# Designing a nanobody against a bacterial NIPSNAP family protein

## The starting design and how it sits

The starting design is a 124-residue nanobody (VHH), and its target is a bacterial NIPSNAP family protein, possibly a single domain of it. All structures and binding outcomes here come from computation, and none has been measured.

Target sequence: MIYEQRTYRVGAGKAPEFLKLYEAEGLEIITKYATLIGCWTTESGPLNSVVFLWAYDDFGHRSAQRAKLAADDAWQAFVPKLLPYLVHQESVFLTPAAFSPHA

Starting nanobody: QVKLEESGGGSVQTGGSLRLTCAASGRISSDYAMGWFRQAPGKEREFVSGILWSGKPFGYADSVKGRFTISRDNAKNTVDLQMNSLKPEDTAIYYCAAFSLDLEIGSGEPLAYWGQGTQVTVSS

Structure prediction before any mutation:
């Protein structure tokens, strides 16, 4: 099991609107292809950020699922709606420690 | 370097038509989509329509369906937006963009490439 932390820095004060749009139009689509572990907003450090944590079986599984997601017609129509909110994005892959609740 | 340059903007009466063209210079991967966004005064930039490298259109905003048609010519490296039956509500700055649909980009790449915009004004 591998995990991917995706962090989106959005425009100042725009995180609630970004999350509302993502939940309304994107979440059901992406969860067909990836397992959502959690979603948070930052309260300190890099502000105006939305953090998602996703799980995949392995890197091969992630690669296949991301290809299916990118080809999904509904996802294609959704992603451009996010672009005006996004200032920066990051992806970090994580391997769980043995004691992690999500191992 | 990818550069996007819009043309074809201007003023028209309600019910009129305009054709916008986005000319791309530099290399754009076939994995990228291109499209049009617009920003009316006092509003956020909104997605109008996109087109895949294959020429498949996607994501027409509900307010423009049936009136706007996106197309591309890969040999000329251009993307066009044909705007028919224009309404005062279509008044905006129109921006061409190139973007990845999976939001994965290489180090140092912008989230999207944007043109400088072209004004469209639809009078009553």

Residues are numbered sequentially along each chain, without an antibody numbering scheme.

The nanobody lies against a largely helical face of the target. Its framework residues Phe37, Arg45 and Phe47, with Phe99 of CDR3, cover a hydrophobic patch formed by the target's Pro80, Leu83 and Pro84. Framework Glu44 pairs with target Lys14. In CDR2, Leu52 and Phe58 rest on target Gln76, and Lys56 forms a salt bridge with target Asp73.

CDR3 supplies the rest. Leu101, Asp102 and Leu103 make backbone hydrogen bonds to the target's Trp75, Arg66 and Gln89, respectively, and Leu103 also nestles against its Tyr8, Val79 and Leu86. Glu104 pairs with target Arg62, while Leu111 lies on target Leu86, His88 and Gln89.

Each candidate is made from the running best and compared with it.

## CDR3 and the Pro80–Leu83 patch

Introduced into the binder, F99T and L101V give a predicted affinity that is severely compromised. The model finds no reliable pose, so there are no new contacts to inspect. Threonine is much smaller and more polar than the phenylalanine that covered target Pro80 and Leu83, and may leave them exposed, although the two swaps cannot be separated here.

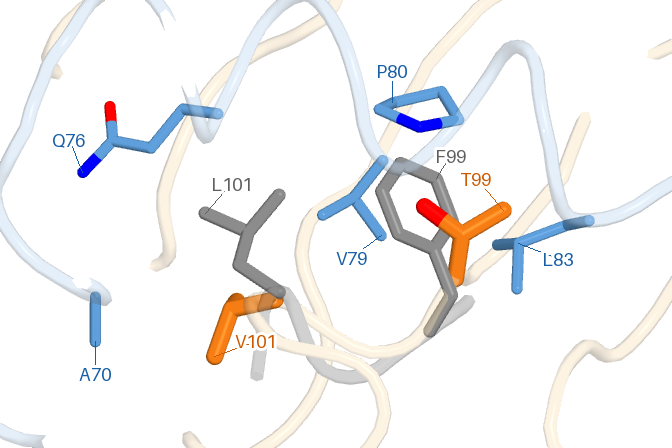
L101V and F99T near target Gln76, Pro80 and Leu83, with old side chains in gray, new ones in orange and target residues in blue. In every panel, a dashed line is a polar contact in that particular model; the discussion ignores those that don't recur across predictions.

The binder with F99V and E104L is predicted to underperform the running best by a wide margin. Again the complex cannot be placed with confidence. Valine is hydrophobic but lacks the breadth of a ring, and leucine cannot replace Glu104's salt bridge to target Arg62. Either loss could matter, and the starting design stays.

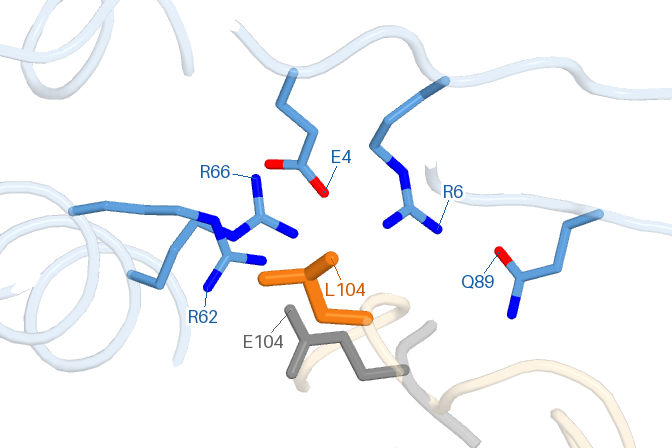
E104L with target Arg6, Arg62 and Arg66.

Relative to the running best, F99W and L101V make the nanobody a better predicted binder of the target. Trp99 covers target Pro80 and Leu83, as phenylalanine did. Val101 gives up leucine's contact with target Gln76 and its backbone bond to Trp75, settling against Ala70, while the binder's Phe58 gains contact with target Ala77. Since L101V also accompanied Thr99, the contrast suggests that the patch favors a broad aromatic surface. Both swaps are carried forward.

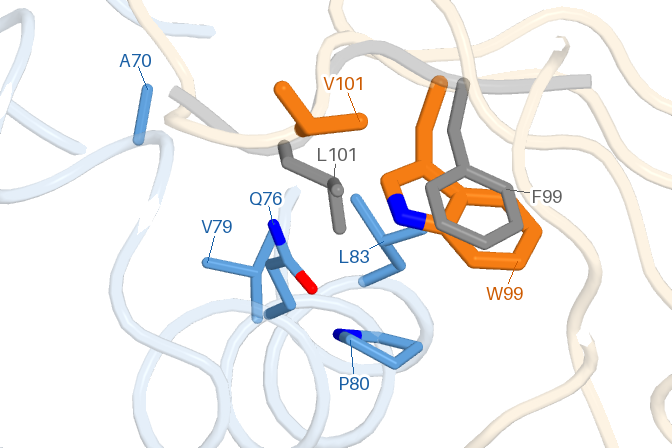
L101V and F99W with target Ala70, Gln76, Pro80 and Leu83.

## CDR2 and CDR3 around Asp73 and Gln76

The variant with F58W, D102S and L111I is built from this new running best. Toward the target, it is modelled as much the weaker binder. Trp58 hydrogen-bonds to target Gln76 and trades Ala77 for Pro80, while Ser102 keeps aspartate's contacts. Ile111 retains only target Gln89, and the binder's Lys56 loses its salt bridge to Asp73. The bulkier ring may displace CDR2, but no swap is isolated.

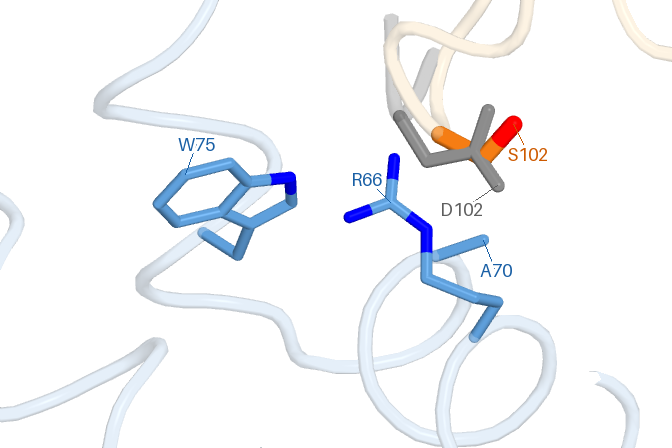
D102S with target Arg66, Ala70 and Trp75.

With F58H alone, predicted target binding is diminished. Histidine still lies on target Gln76 and adds a hydrogen bond to its backbone, but shifts from Ala77 to Pro80. The added bond apparently does not make up for the loss of phenylalanine's nonpolar fit.

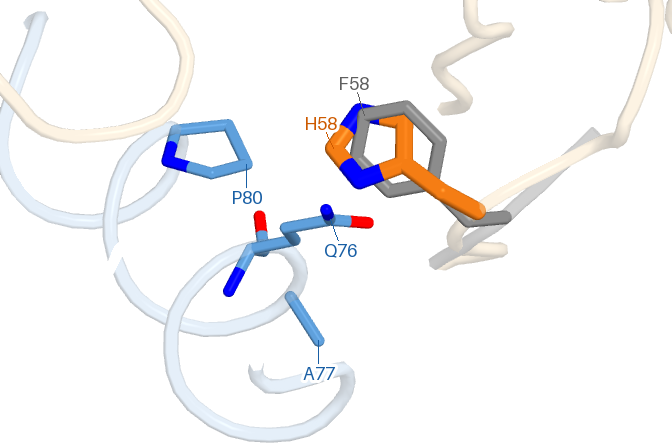
F58H with target Gln76, Ala77 and Pro80.

Consider K56W, L103V and I105T. Relative to the running best, the computed affinity is sharply lowered, and no dependable pose emerges. Tryptophan cannot form Lys56's salt bridge with target Asp73. Valine shortens a side chain that reached target Val79, and threonine replaces an isoleucine that only grazed target Arg6 and Gln89. How the penalty divides among them is unknown.

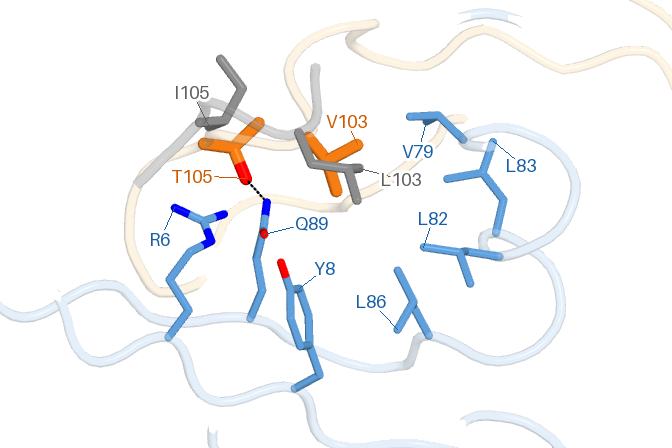
L103V and I105T with target Arg6, Val79 and Gln89.

## The middle of CDR3, beside Arg66 and Trp75

Introduced into the binder, D102G gives a predicted affinity that is improved. Aspartate lay on target Ala70 and bonded to Arg66 through the backbone. Glycine drops the Ala70 contact but makes backbone hydrogen bonds to both Arg66 and Trp75. Next door, the binder's Leu103 gains a backbone bond to Arg66, and Glu104 gains a salt bridge to target Arg6. Removing the aspartate side chain plausibly lets the loop settle closer. Gly102 joins the running best.

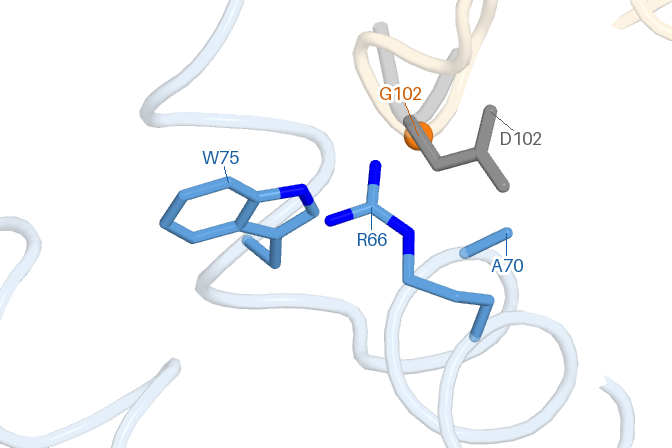
D102G with target Arg66, Ala70 and Trp75.

The binder with W99F and V101L, which restore the starting residues, is expected to fall far short of the running best. Phe99 still covers target Pro80 and Leu83, and Leu101 recovers its backbone bond to Trp75. However, Gly102 loses its own bond to Trp75, Leu103 loses its bond to Arg66, and Phe58 leaves Ala77. Trp99 and Val101, as a pair, seem to help position their neighbors.

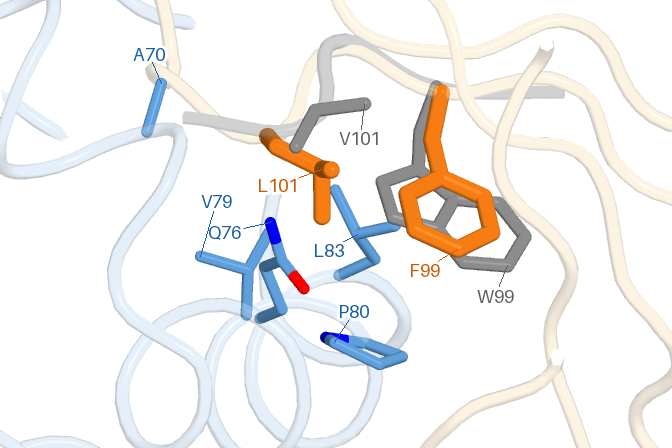
V101L and W99F with target Gln76, Pro80 and Leu83.

Relative to the running best, F58L, V101N and G102P make the nanobody a poorer predicted binder. Leu58 keeps target Gln76 but loses Ala77, and Asn101 rests on Gln76, where valine sits in the running best. Pro102 packs against target Leu69, Ala70 and Trp75, but has no backbone NH and loses the hydrogen bond to Trp75. The binder's Leu103 also loses Tyr8 and its bond to Arg66. A stiffer loop is one possible cause.

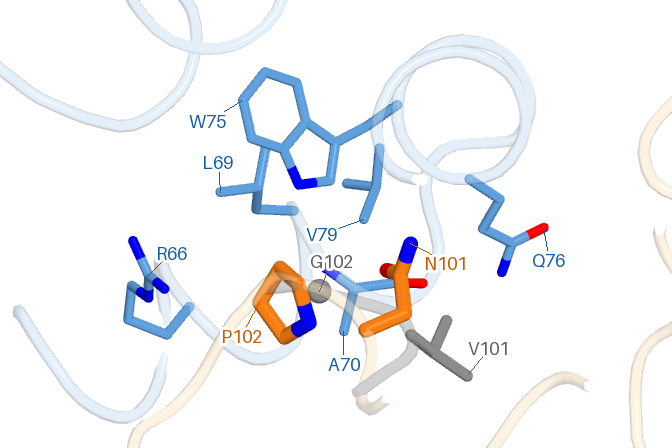
G102P and V101N with target Arg66, Ala70, Trp75 and Gln76.

## CDR2 and the length of CDR3

The F58H variant is built again, now from the running best that carries Gly102. Toward the target, it is computed to be the weaker binder. Histidine once more bonds to the backbone of target Gln76 and exchanges Ala77 for Pro80. Two backgrounds thus agree in favoring phenylalanine here.

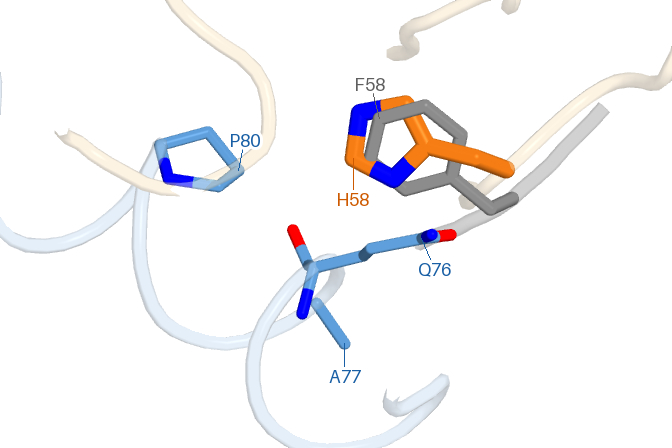
F58H beside target Gln76, Ala77 and Pro80.

In the mutant with L52K, W99F and I105V, predicted binding is greatly diminished. Lys52 turns leucine's packing on target Gln76 into a hydrogen bond, and Phe99 stays on Pro80 and Leu83. Val105 loses hold of the target surface that isoleucine covers in the running best, at Arg6, Gln89, Glu90 and Ser91. Elsewhere Lys56 parts from target Asp73, Phe58 from Ala77 and Val101 from Gln76, while Glu44 approaches the like-charged target Glu17. The losses are too widespread to assign to one swap.

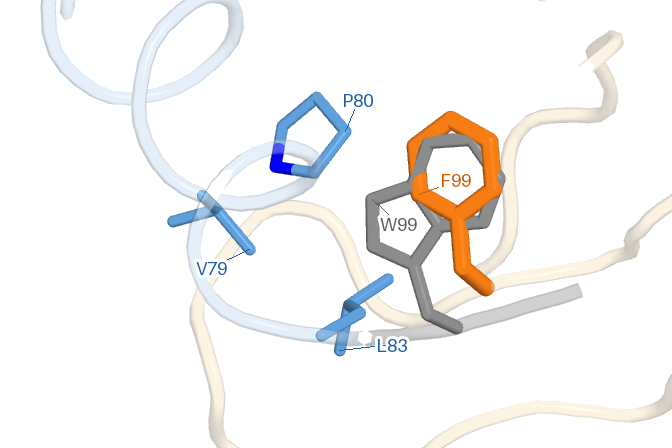
W99F with target Val79, Pro80 and Leu83.

Consider G102W, L103P and L111I. The modelled affinity is lowered relative to the running best. Trp102 lies on target Ala67 and Ala70, without glycine's backbone bonds. Pro103 merely brushes Arg66, giving up leucine's hydrogen bonds and hydrophobic contacts, and Glu104 loses both salt bridges. Ile111 adds target His88 and Ile105 reaches Phe93, but this extra packing apparently cannot offset the loosened middle of the loop.

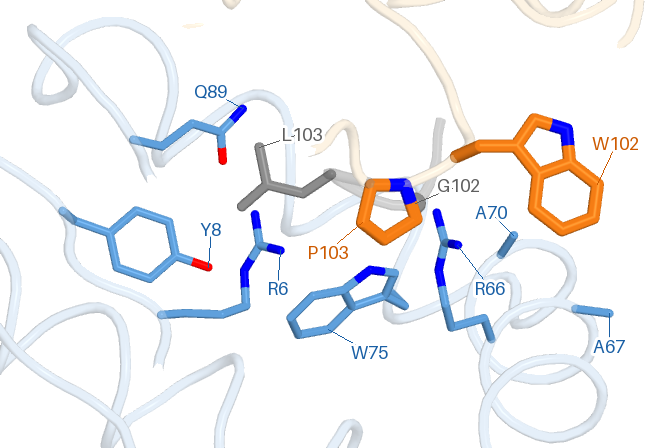
L103P and G102W with target Arg6, Tyr8, Arg66 and Ala70.

Introduced into the binder, S107P gives a predicted affinity that is essentially conserved. Neither serine nor proline makes a lasting contact with the target, which probably explains why this part of CDR3 tolerates a rigid residue. The running best keeps Ser107.

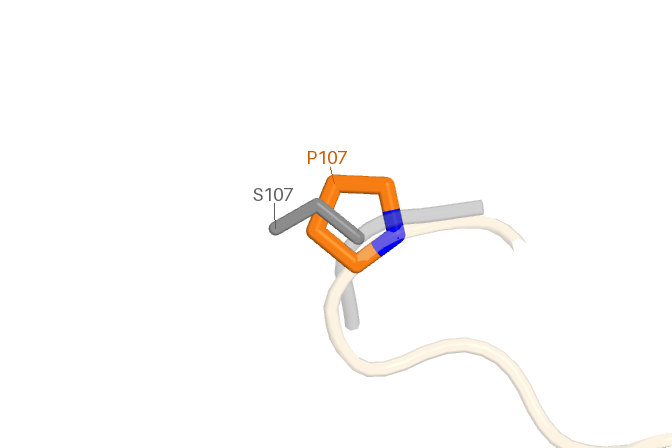
S107P, with no target residue near enough to be drawn.

The binder with L52R and K56T is predicted to underperform the running best. Arg52 takes over the salt bridge to target Asp73 and hydrogen-bonds to Gln76, while Thr56 makes no stable contact. The charge pair survives from a different position, so the cost may lie in its geometry or in losing leucine's packing on Gln76.

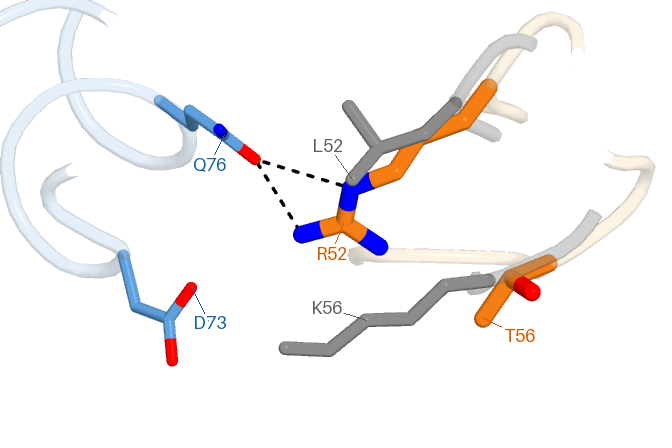
L52R and K56T with target Asp73 and Gln76.

## Position 103 and the target's arginines

Relative to the running best, L103D makes the nanobody a poorer predicted binder. Aspartate finds a salt bridge with target Arg62, but abandons leucine's backbone bonds to Arg6 and Arg66 and its packing on Tyr8, Val79 and Leu86. The binder's Gly102 loses both backbone bonds, and Val101 leaves Gln76. This short side chain seems unable to satisfy its charge while keeping the loop seated.

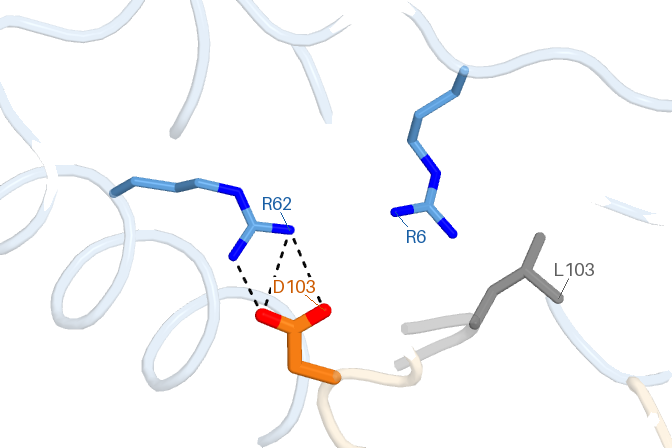
L103D with target Arg6 and Arg62, the old binder overlaid on the new pose.

The variant with G102S, L103E and L111I is built from the running best. Toward the target, it is predicted to be the stronger binder. Glu103 keeps the backbone bond to target Arg6, forms a salt bridge with Arg66, hydrogen-bonds to Trp75, and packs against Trp75 and Val79. Ile111 adds target His88, and Val101 moves from Gln76 to Ala70. Against this, Ser102 only skims the target, Glu104 loses Arg6 and Ile105 loses Gln89.

One methylene longer than aspartate, glutamate can plausibly lie along the hydrophobic surface and still reach polar partners. No candidate tests it alone, so the gain belongs to the three swaps together, and all are carried forward.

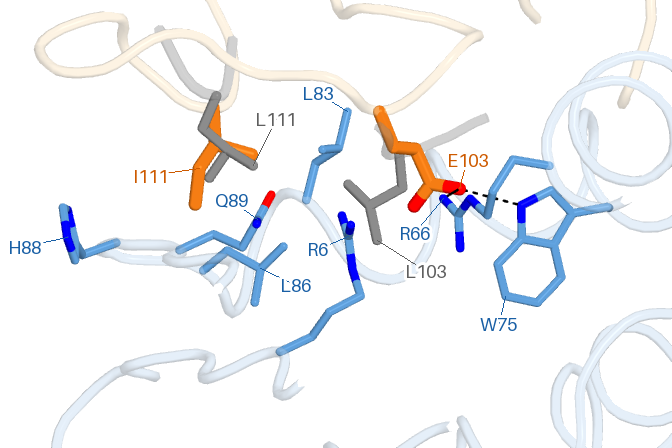
L103E and L111I with target Arg6, Arg66, Trp75, Leu86 and His88.

In the mutant with S102N and E103V, computed target binding is diminished. Asn102, like serine, hardly meets the target. Val103 only rests against Arg66, losing the salt bridge, the hydrogen bonds and the packing on Trp75 and Val79. The contacts point to position 103 as the likelier cause, and neither swap is kept.

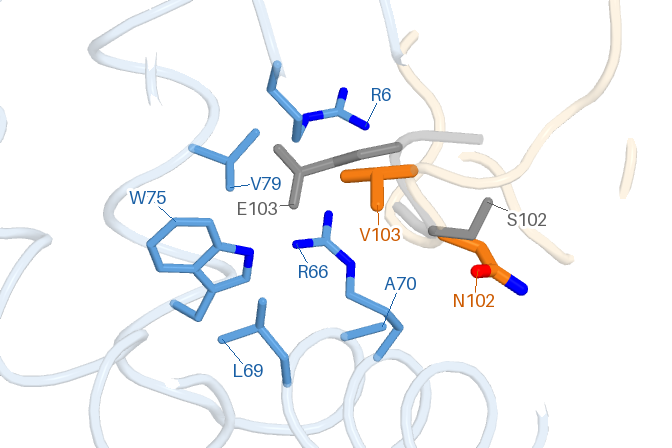
E103V and S102N with target Arg6, Arg66, Trp75 and Val79.

## The whole interface

The best design overall carries F99W, L101V, D102S, L103E and L111I, all in CDR3. It is predicted to bind far better than the starting design, with a confidently modelled interface.

Final sequence: QVKLEESGGGSVQTGGSLRLTCAASGRISSDYAMGWFRQAPGKEREFVSGILWSGKPFGYADSVKGRFTISRDNAKNTVDLQMNSLKPEDTAIYYCAAWSVSEEIGSGEPIAYWGQGTQVTVSS

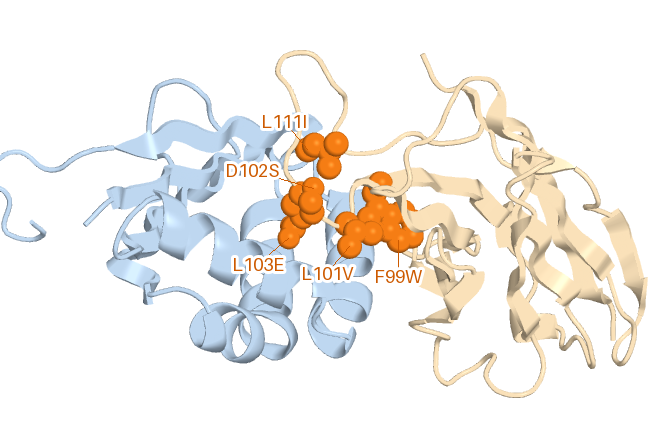
The final complex, with the target in pale blue, the binder in pale orange and side chains that differ from the start as orange spheres.

## What this target wants

The predictions favor broad hydrophobic cover over the target's Pro80, Leu83 and Pro84. Binder Trp99, tested favorably alongside Val101, provides it together with Phe37, Arg45, Phe47, Ala112 and Trp114, though those five were never varied. Nearby, Ile111 covers target Leu86, His88 and Gln89.

Around target Gln76 and Ala77, the model prefers nonpolar Leu52 and Phe58, with Lys56 paired to Asp73. Near the target's arginines, it favors a small residue at binder position 102 and a side chain at 103 long enough to reach Val79. In the best design, Glu103 does so while engaging Arg66 and Trp75, and Glu104 pairs with Arg62.

The predictions argue against histidine at binder position 58 and aspartate at 103. With less certainty, because the swaps came in groups, they also disfavor small side chains at 99, proline or tryptophan at 102, valine or proline at 103, and positive charge at 52. A new hydrogen bond or salt bridge is not enough in itself, since several candidates gain one, lose packing and are predicted to bind less well.